# Editing a minibinder against VapC9

The starting design is a 69-residue minibinder that lays two helices across a largely helical face of a VapC9 PIN-like domain-containing protein from Thermoproteota.

Target: MGCSTRLRRVIFDTSMLMLLYDGVDVFGQVEELLDAKPECIVPRPVVDELQRLASSGQSLRQRRAARLALHAIELRGCKIVETTDVSADDAILELALSDPVAIVATADGELRRRLREKGLPNIYYRRSRHGLMLEG

Starting binder: QDEDEDFEKFRKKAFNQLLEFYQEMNRALEQAAEGGGPDEEEKRFDKFERRFLRQILRKLKAAKKRAKQ

Predicted structure:
Amino acid sequence: MGCSTRLRRVIFDTSMLMLLYDGVDVFGQVEELLDAKPECIVPRPVVDELQRLASSGQSLRQRRAARLALHAIELRGCKIVETTDVSADDAILELALSDPVAIVATADGELRRRLREKGLPNIYYRRSRHGLMLEG
Amino acid sequence: QDEDEDFEKFRKKAFNQLLEFYQEMNRALEQAAEGGGPDEEEKRFDKFERRFLRQILRKLKAAKKRAKQ
Repeated sequence: MGCSTRLRRVIFDTSMLMLLYDGVDVFGQVEELLDAKPECIVPRPVVDELQRLASSGQSLRQRRAARLALHAIELRGCKIVETTDVSADDAILELALSDPVAIVATADGELRRRLREKGLPNIYYRRSRHGLMLEG
Repeated sequence: QDEDEDFEKFRKKAFNQLLEFYQEMNRALEQAAEGGGPDEEEKRFDKFERRFLRQILRKLKAAKKRAKQ
């Protein structure tokens, strides 16, 4: 009756997807947190940033983490969504503000702060727990 | 879009295999004590990654074709 059974969408940012390289299955953990299989959304600017990091990242770890993230987007069947903003962070906020059933998943403290300032829920990474947490 | 359940099972299995490969290779590289990993280990990693992805993408394309028929 008051419970939402609506389909959920999770918008993944670059930092969250790069956690795959650290051994964190962000897709599986999101499913556990939400007790549901949400639609995976990735804004085009996030894909562009990952492509740039994969080819031009300053460290081997960064390049390989970005490559893994790009492969994961394809293998998990994530929907790549076009945005008017070309900045990855701004594109994520654009999508989150326009979609009442979306939740942003980010490991970036600054983006998380911006989400909190706008009253938006988020999924974040807690290193001490080796896993994802839901706030909001 | 309705996707074939066999296609989704294949996709998830491929994703898990990719994660396992990366974890195994990362552990080997992190345990290397000789400074930057040897060029041959990195070349092997990149070659395997490309072959793995080529095989996976080919299978995804074929599975998608079968679902359309």

On the binder's first helix, Phe15, Leu18, Leu19 and Tyr22 cover a mostly hydrophobic patch that includes the target's Tyr21, Phe27, Leu68 and Leu75. On its second, Asp46 and Glu49 form salt bridges with the target's Arg67, and Asp46 also reaches target Arg64.

All structures and changes in binding described here are predicted, not measured. Each design edits the reference, meaning the best binder so far.

## 1. L29F + Q55E

Were the binder to carry L29F + Q55E, how would it fare? Likely on par with the reference, which stays. On the first helix, Phe29 only grazes target Arg64, as leucine does, so the larger ring finds little extra surface. Position 55, on the second helix, has no lasting target contact with either side chain.

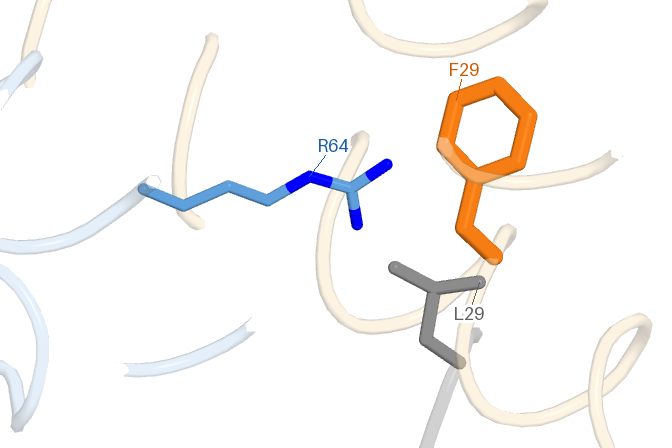
L29F beside target Arg64, with the old side chain gray, the new one orange and target residues blue. Here and below, any dashes link polar atoms that lie close in one sampled model; the discussion ignores those that don't recur across predictions.

## 2. Y22I + E49Q

Is the Y22I + E49Q variant predicted to bind more strongly? No, it appears to bind more weakly. It cannot be placed reliably, so its contacts are unknown. The edits remove an aromatic ring lying against target Tyr21 and Leu68, and the charge that pairs with target Arg67. Either loss could matter.

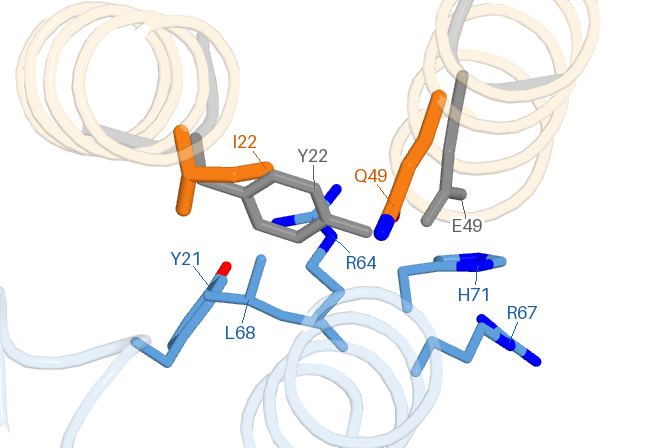
Y22I + E49Q with target Tyr21, Arg64, Arg67, Leu68 and His71.

## 3. E30D + L57S

Would E30D + L57S strengthen the binder's grip? No, predicted binding stays roughly where it is, and the reference stands. The shorter Asp30 loses the salt bridge to target Arg61, and Ser57 loses leucine's contact with target Glu74. Binder Leu29 meanwhile settles against target Arg64. Neither lost contact seems essential.

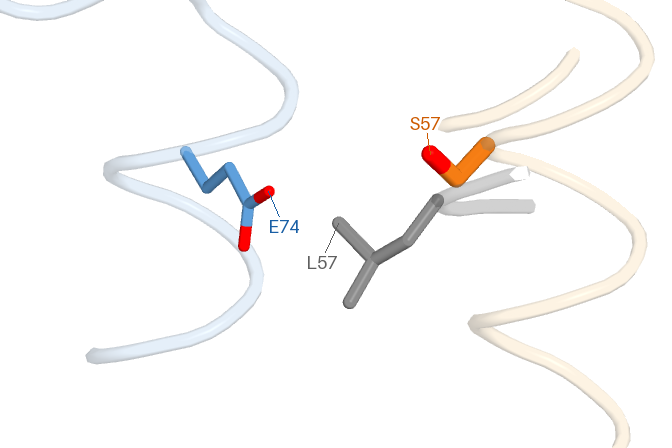
L57S near target Glu74.

## 4. F15Y + L53M

If only improvements are worth keeping, does F15Y + L53M qualify? It does: predicted binding goes up, and this becomes the reference. Tyr15 keeps phenylalanine's contacts with target Phe27, Ala72 and Arg76, reaches target Leu20 and hydrogen-bonds to target Asp25. On the second helix, Met53 rests against target His71 much as leucine does. The added hydroxyl is a plausible source of the gain, though the edits are not tested separately.

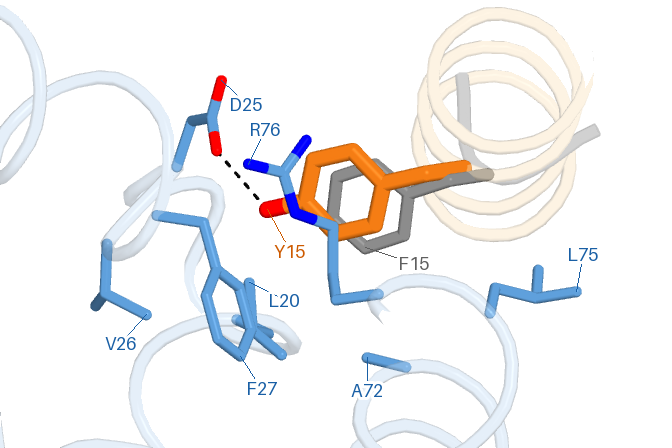
F15Y among target Leu20, Asp25, Phe27, Ala72 and Arg76.

## 5. F45M + E49R

Would the F45M + E49R variant bind less well than the reference? Yes, less well, by prediction. Binder Glu49 pairs with target Arg67 and hydrogen-bonds to target His71, whereas Arg49 loses both interactions and brings a positive charge close to Arg67. Position 45 has no stable target contact in either binder, making repulsion the likelier explanation.

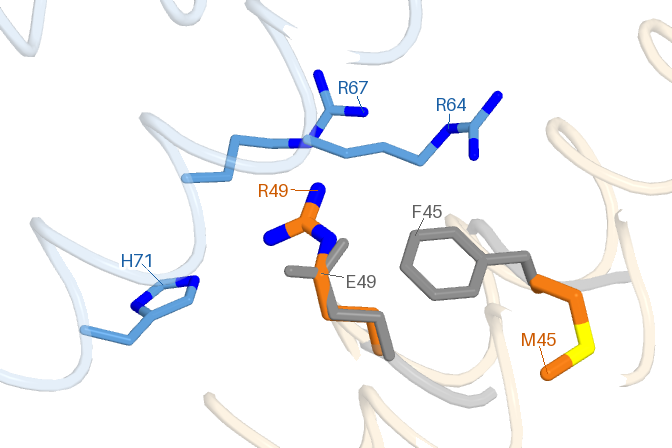
F45M + E49R with target Arg64, Arg67 and His71.

## 6. E8R + Y15R

What is the impact of E8R + Y15R on the bound state? It is predicted to be greatly destabilised, and no dependable bound structure emerges. In the reference, Glu8 on the first helix pairs with target Lys37, and Tyr15 fills a largely nonpolar site. Arginine could repel the lysine from the first position and fit poorly at the second.

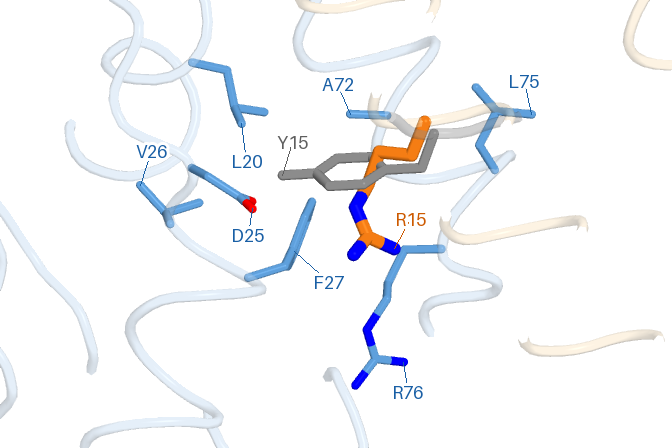
Y15R with target Leu20, Asp25, Phe27, Ala72 and Arg76.

## 7. N16K + L29Y

How would a binder carrying N16K + L29Y compare with the reference? Likely about level, so neither edit is kept. Position 16, on the first helix, holds no target contact before or after. Tyr29 retains leucine's contact with target Arg64 and extends to target Leu60, but the added surface brings no evident benefit.

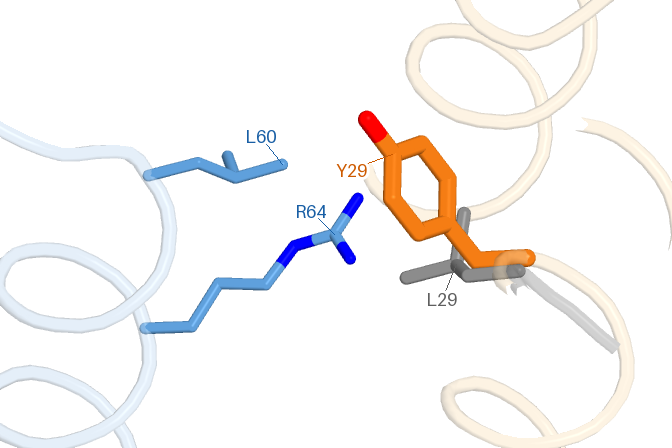
L29Y beside target Leu60 and Arg64.

## 8. L19W + E49W

Is L19W + E49W predicted to tighten binding? No, it appears to bind far more weakly, and its placement is uncertain. Binder Leu19 sits against target Asp25 and Leu68, where tryptophan may be too bulky. Trp49 also gives up the charge facing target Arg67, so the blame cannot be divided.

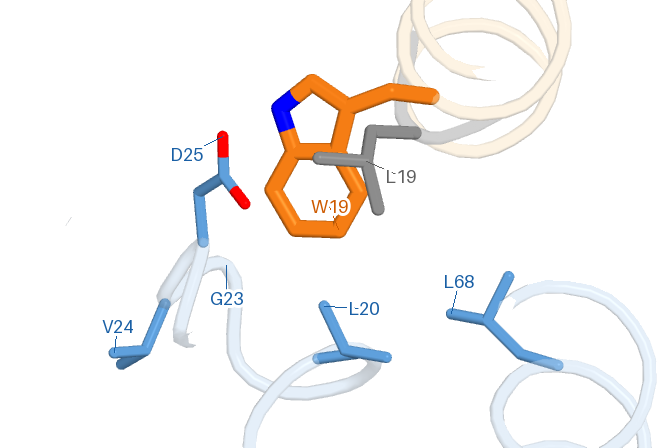
L19W with target Leu20, Gly23, Val24, Asp25 and Leu68.

## 9. L29V + E49K

Would L29V + E49K give the binder a firmer hold? No, it is expected to weaken the grip. The smaller Val29 only brushes target Arg64. Lys49 keeps none of glutamate's contacts with target Arg67 and His71, and binder Asp46 loses its bridge to Arg67 too. As in design 5, a positive side chain seems ill suited to this positive patch.

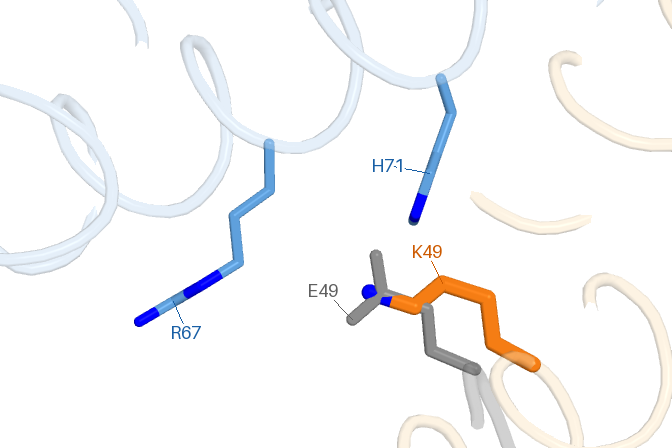
E49K near target Arg67 and His71.

## 10. N26D + L57R

Does N26D + L57R qualify as an improvement? It does: computed binding rises, and both edits enter the reference. On the first helix, Asp26 preserves asparagine's hydrogen bond to target Tyr21, though with less packing. Arg57 keeps leucine's contact with target Glu74 and adds a salt bridge. Since serine is tolerated at 57, the bridge may be a bonus at an undemanding site, but Asp26 could also contribute.

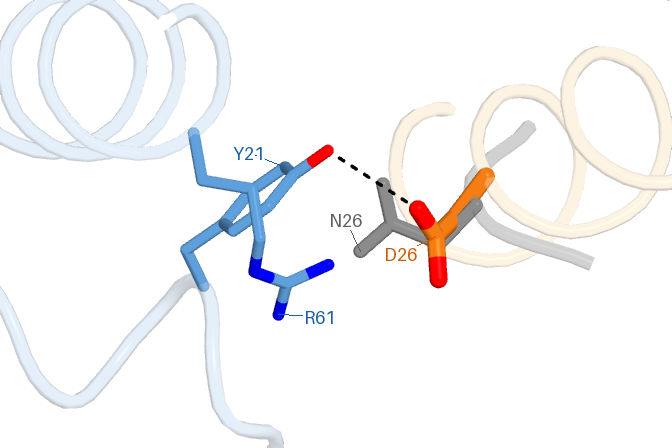
N26D with target Tyr21 and Arg61.

## 11. R11P + E42V

Would R11P + E42V bind less well than the reference? Yes, far less well in the prediction. Binder Arg11 hydrogen-bonds to the backbone of target Glu74 and Leu75, while Pro11 merely touches Leu75 and may distort the first helix. Val42, on the second helix, loses the salt bridge to target Arg64. The binder shifts, and its Tyr15 leaves target Asp25 and Phe27.

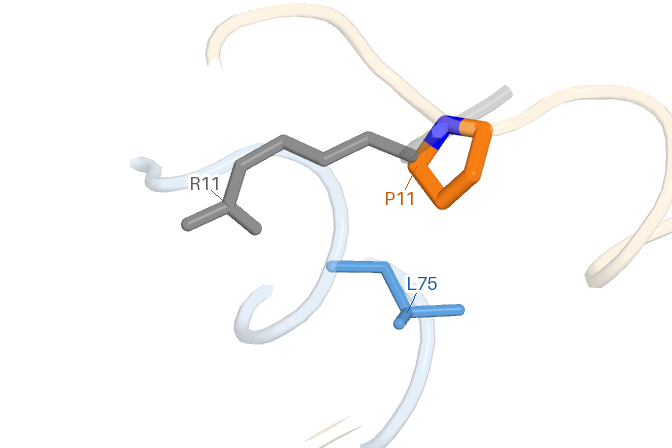
R11P beside target Leu75, with the old binder laid onto the new pose.

## 12. Y15K + L29D

How does Y15K + L29D affect the bound state? The complex is predicted to be much less stable. Lys15 forms a salt bridge with target Asp25, and Asp29 forms one with target Arg64. However, the ring's contacts with target Leu20, Phe27, Ala72 and Arg76 vanish, and binder Leu18 loses target Leu75. Charge pairing apparently cannot replace this packing.

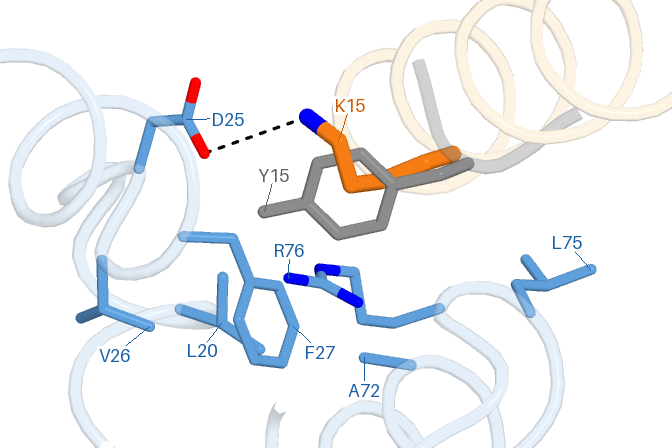
Y15K among target Leu20, Asp25, Phe27, Ala72 and Arg76.

## 13. R11F + L60I

Were the binder to carry R11F + L60I, how would it fare? Likely far worse than the reference. Phe11 trades arginine's backbone hydrogen bonds for contact with target Phe27, Leu75 and Arg76, and Ile60 on the second helix newly reaches Leu75. Binder Tyr15 loses Phe27, Arg76 and its hydrogen bond to target Asp25, suggesting that the new ring crowds it out.

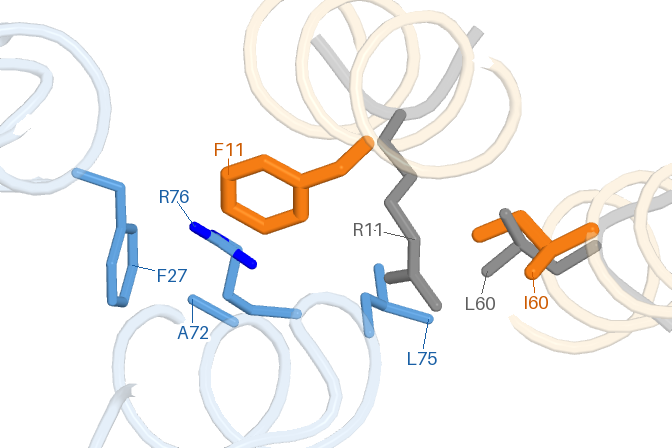
R11F + L60I with target Phe27, Ala72, Leu75 and Arg76, the old binder laid onto the new pose.

## 14. Y22F + G37N

Is the Y22F + G37N variant predicted to bind more strongly? Yes, it appears to, and it becomes the reference. Phe22 stays against target Tyr21 and Leu68, gives up contact with target Arg64 and a hydrogen bond to target Arg67, and gains target His71. Asn37, in the binder's loop, stays clear of the target, as glycine does. A better-seated ring or an altered loop could be responsible; the contacts do not settle it.

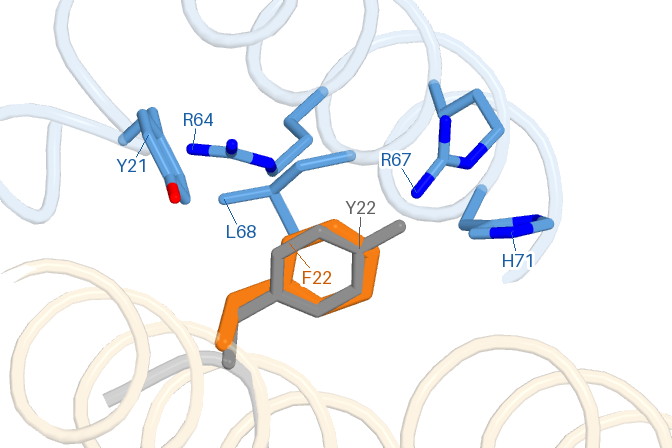
Y22F with target Tyr21, Arg64, Arg67, Leu68 and His71.

## 15. E8W + L29Y

Would E8W + L29Y strengthen the grip? No, the predicted grip weakens. Trp8 lies against target Lys37 and Arg76 but forfeits glutamate's salt bridge to the lysine. Tyr29 again touches target Leu60 and Arg64, while binder Glu42 loses its bridge to Arg64. Because L29Y is tolerated in design 7, suspicion falls mainly on E8W.

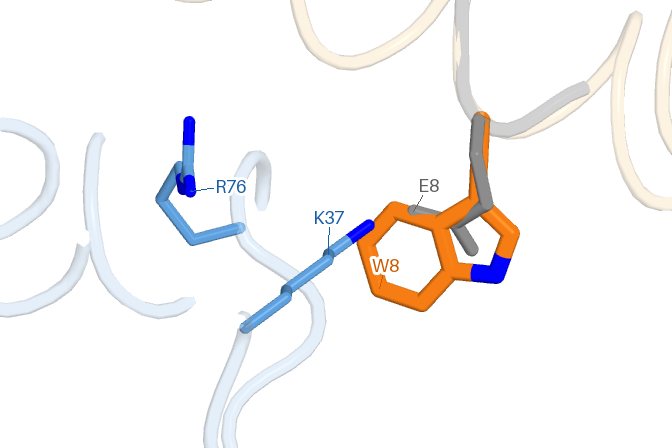
E8W beside target Lys37 and Arg76.

## 16. E8W + M25Q

With room only for gains, does E8W + M25Q qualify? It does not: predicted binding drops sharply. Trp8 again replaces the salt bridge to target Lys37 with simple contact. On the first helix, the polar Gln25 loses methionine's contact with target Arg64, and binder Glu42 no longer pairs with that arginine. The steeper fall than in design 15 suggests that Met25 provides useful support.

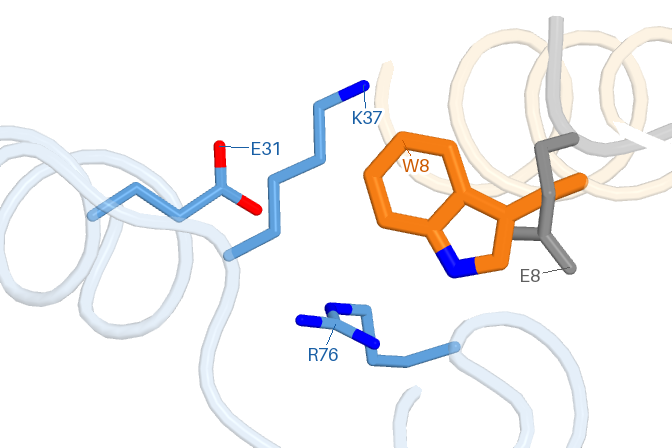
E8W with target Glu31, Lys37 and Arg76.

## 17. L18Q + E49D

Would the L18Q + E49D variant bind less well than the reference? Yes, it is predicted to bind much less well, with no trustworthy pose to inspect. Glutamine puts a polar group where binder Leu18 nestles against target Leu68, His71 and Leu75. Asp49 keeps the negative charge but may be too short to engage both target Arg67 and His71.

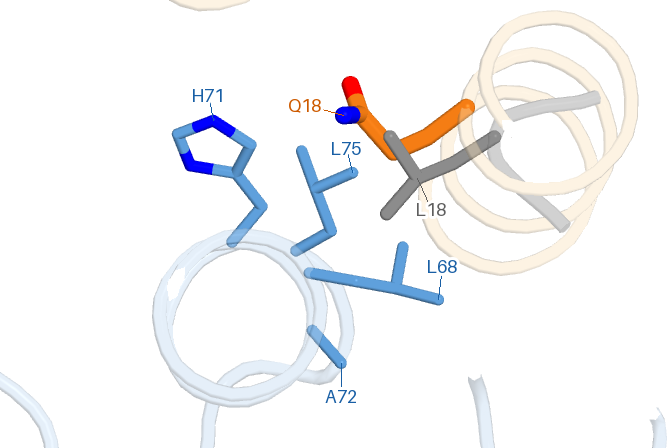
L18Q among target Leu68, His71, Ala72 and Leu75.

## 18. K13Q + K61A

What does K13Q + K61A do to the bound state? It is predicted to be essentially unaltered, so the reference stays. These binder lysines, one on each helix, make no persistent target contact, and neither do their replacements, which probably explains the indifference.

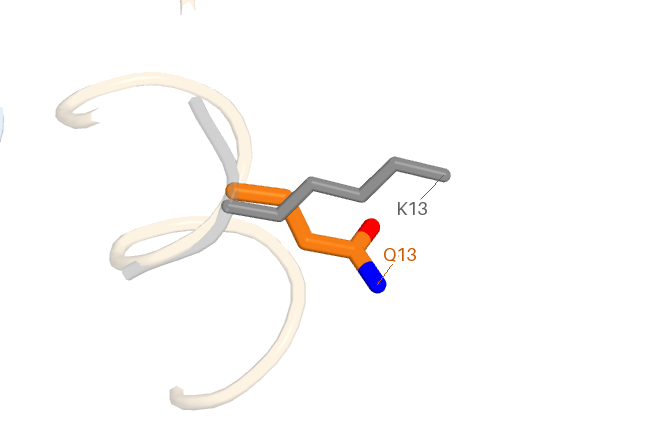
K13Q, with no target residue close enough to be drawn.

## What this target wants from a binder

The best binder is design 14, carrying F15Y + Y22F + N26D + G37N + L53M + L57R. It is predicted to bind far better than the start, with a confidently modelled interface.

Final binder: QDEDEDFEKFRKKAYNQLLEFFQEMDRALEQAAEGGNPDEEEKRFDKFERRFMRQIRRKLKAAKKRAKQ

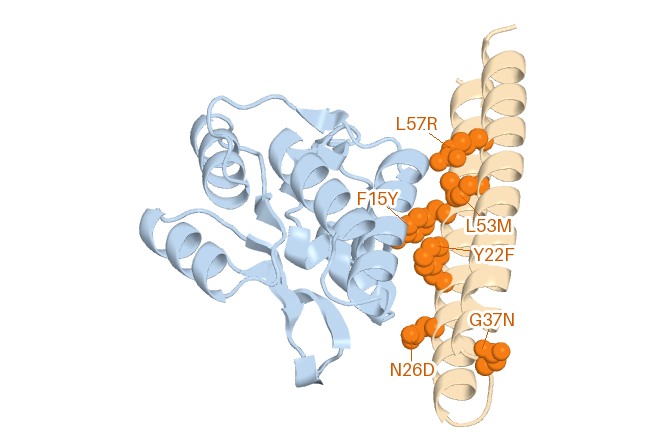
The final complex, with the target pale blue, the binder pale orange and side chains that differ from the start as orange spheres.

The predictions favor a hydrophobic core on the binder's first helix: leucines at 18 and 19, phenylalanine at 22, and a tyrosine at 15 that both meets target Phe27 and hydrogen-bonds to target Asp25. Binder Met25 and Met53 add flanking contacts with target Arg64 and His71, respectively.

Around this core they favor complementary charges. Binder Glu8 pairs with target Lys37, Asp26 with target Arg61, Glu42 with target Arg64, Asp46 and Glu49 with target Arg67, and Arg57 with target Glu74. Binder Arg11 hydrogen-bonds to the target's backbone at Leu75. Binder positions 13, 16, 55 and 61 appear tolerant, and 29 accepts larger rings without evident gain.

Since every edit comes paired with another, individual contributions remain inferences. With that caution, the predictions argue against charged or small polar replacements at 15 and 18, extra bulk at 19, proline or phenylalanine at 11, and giving up glutamate at 8 or 49. New contacts are not expected to pay if they cost Tyr15 its place in the binder's hydrophobic core.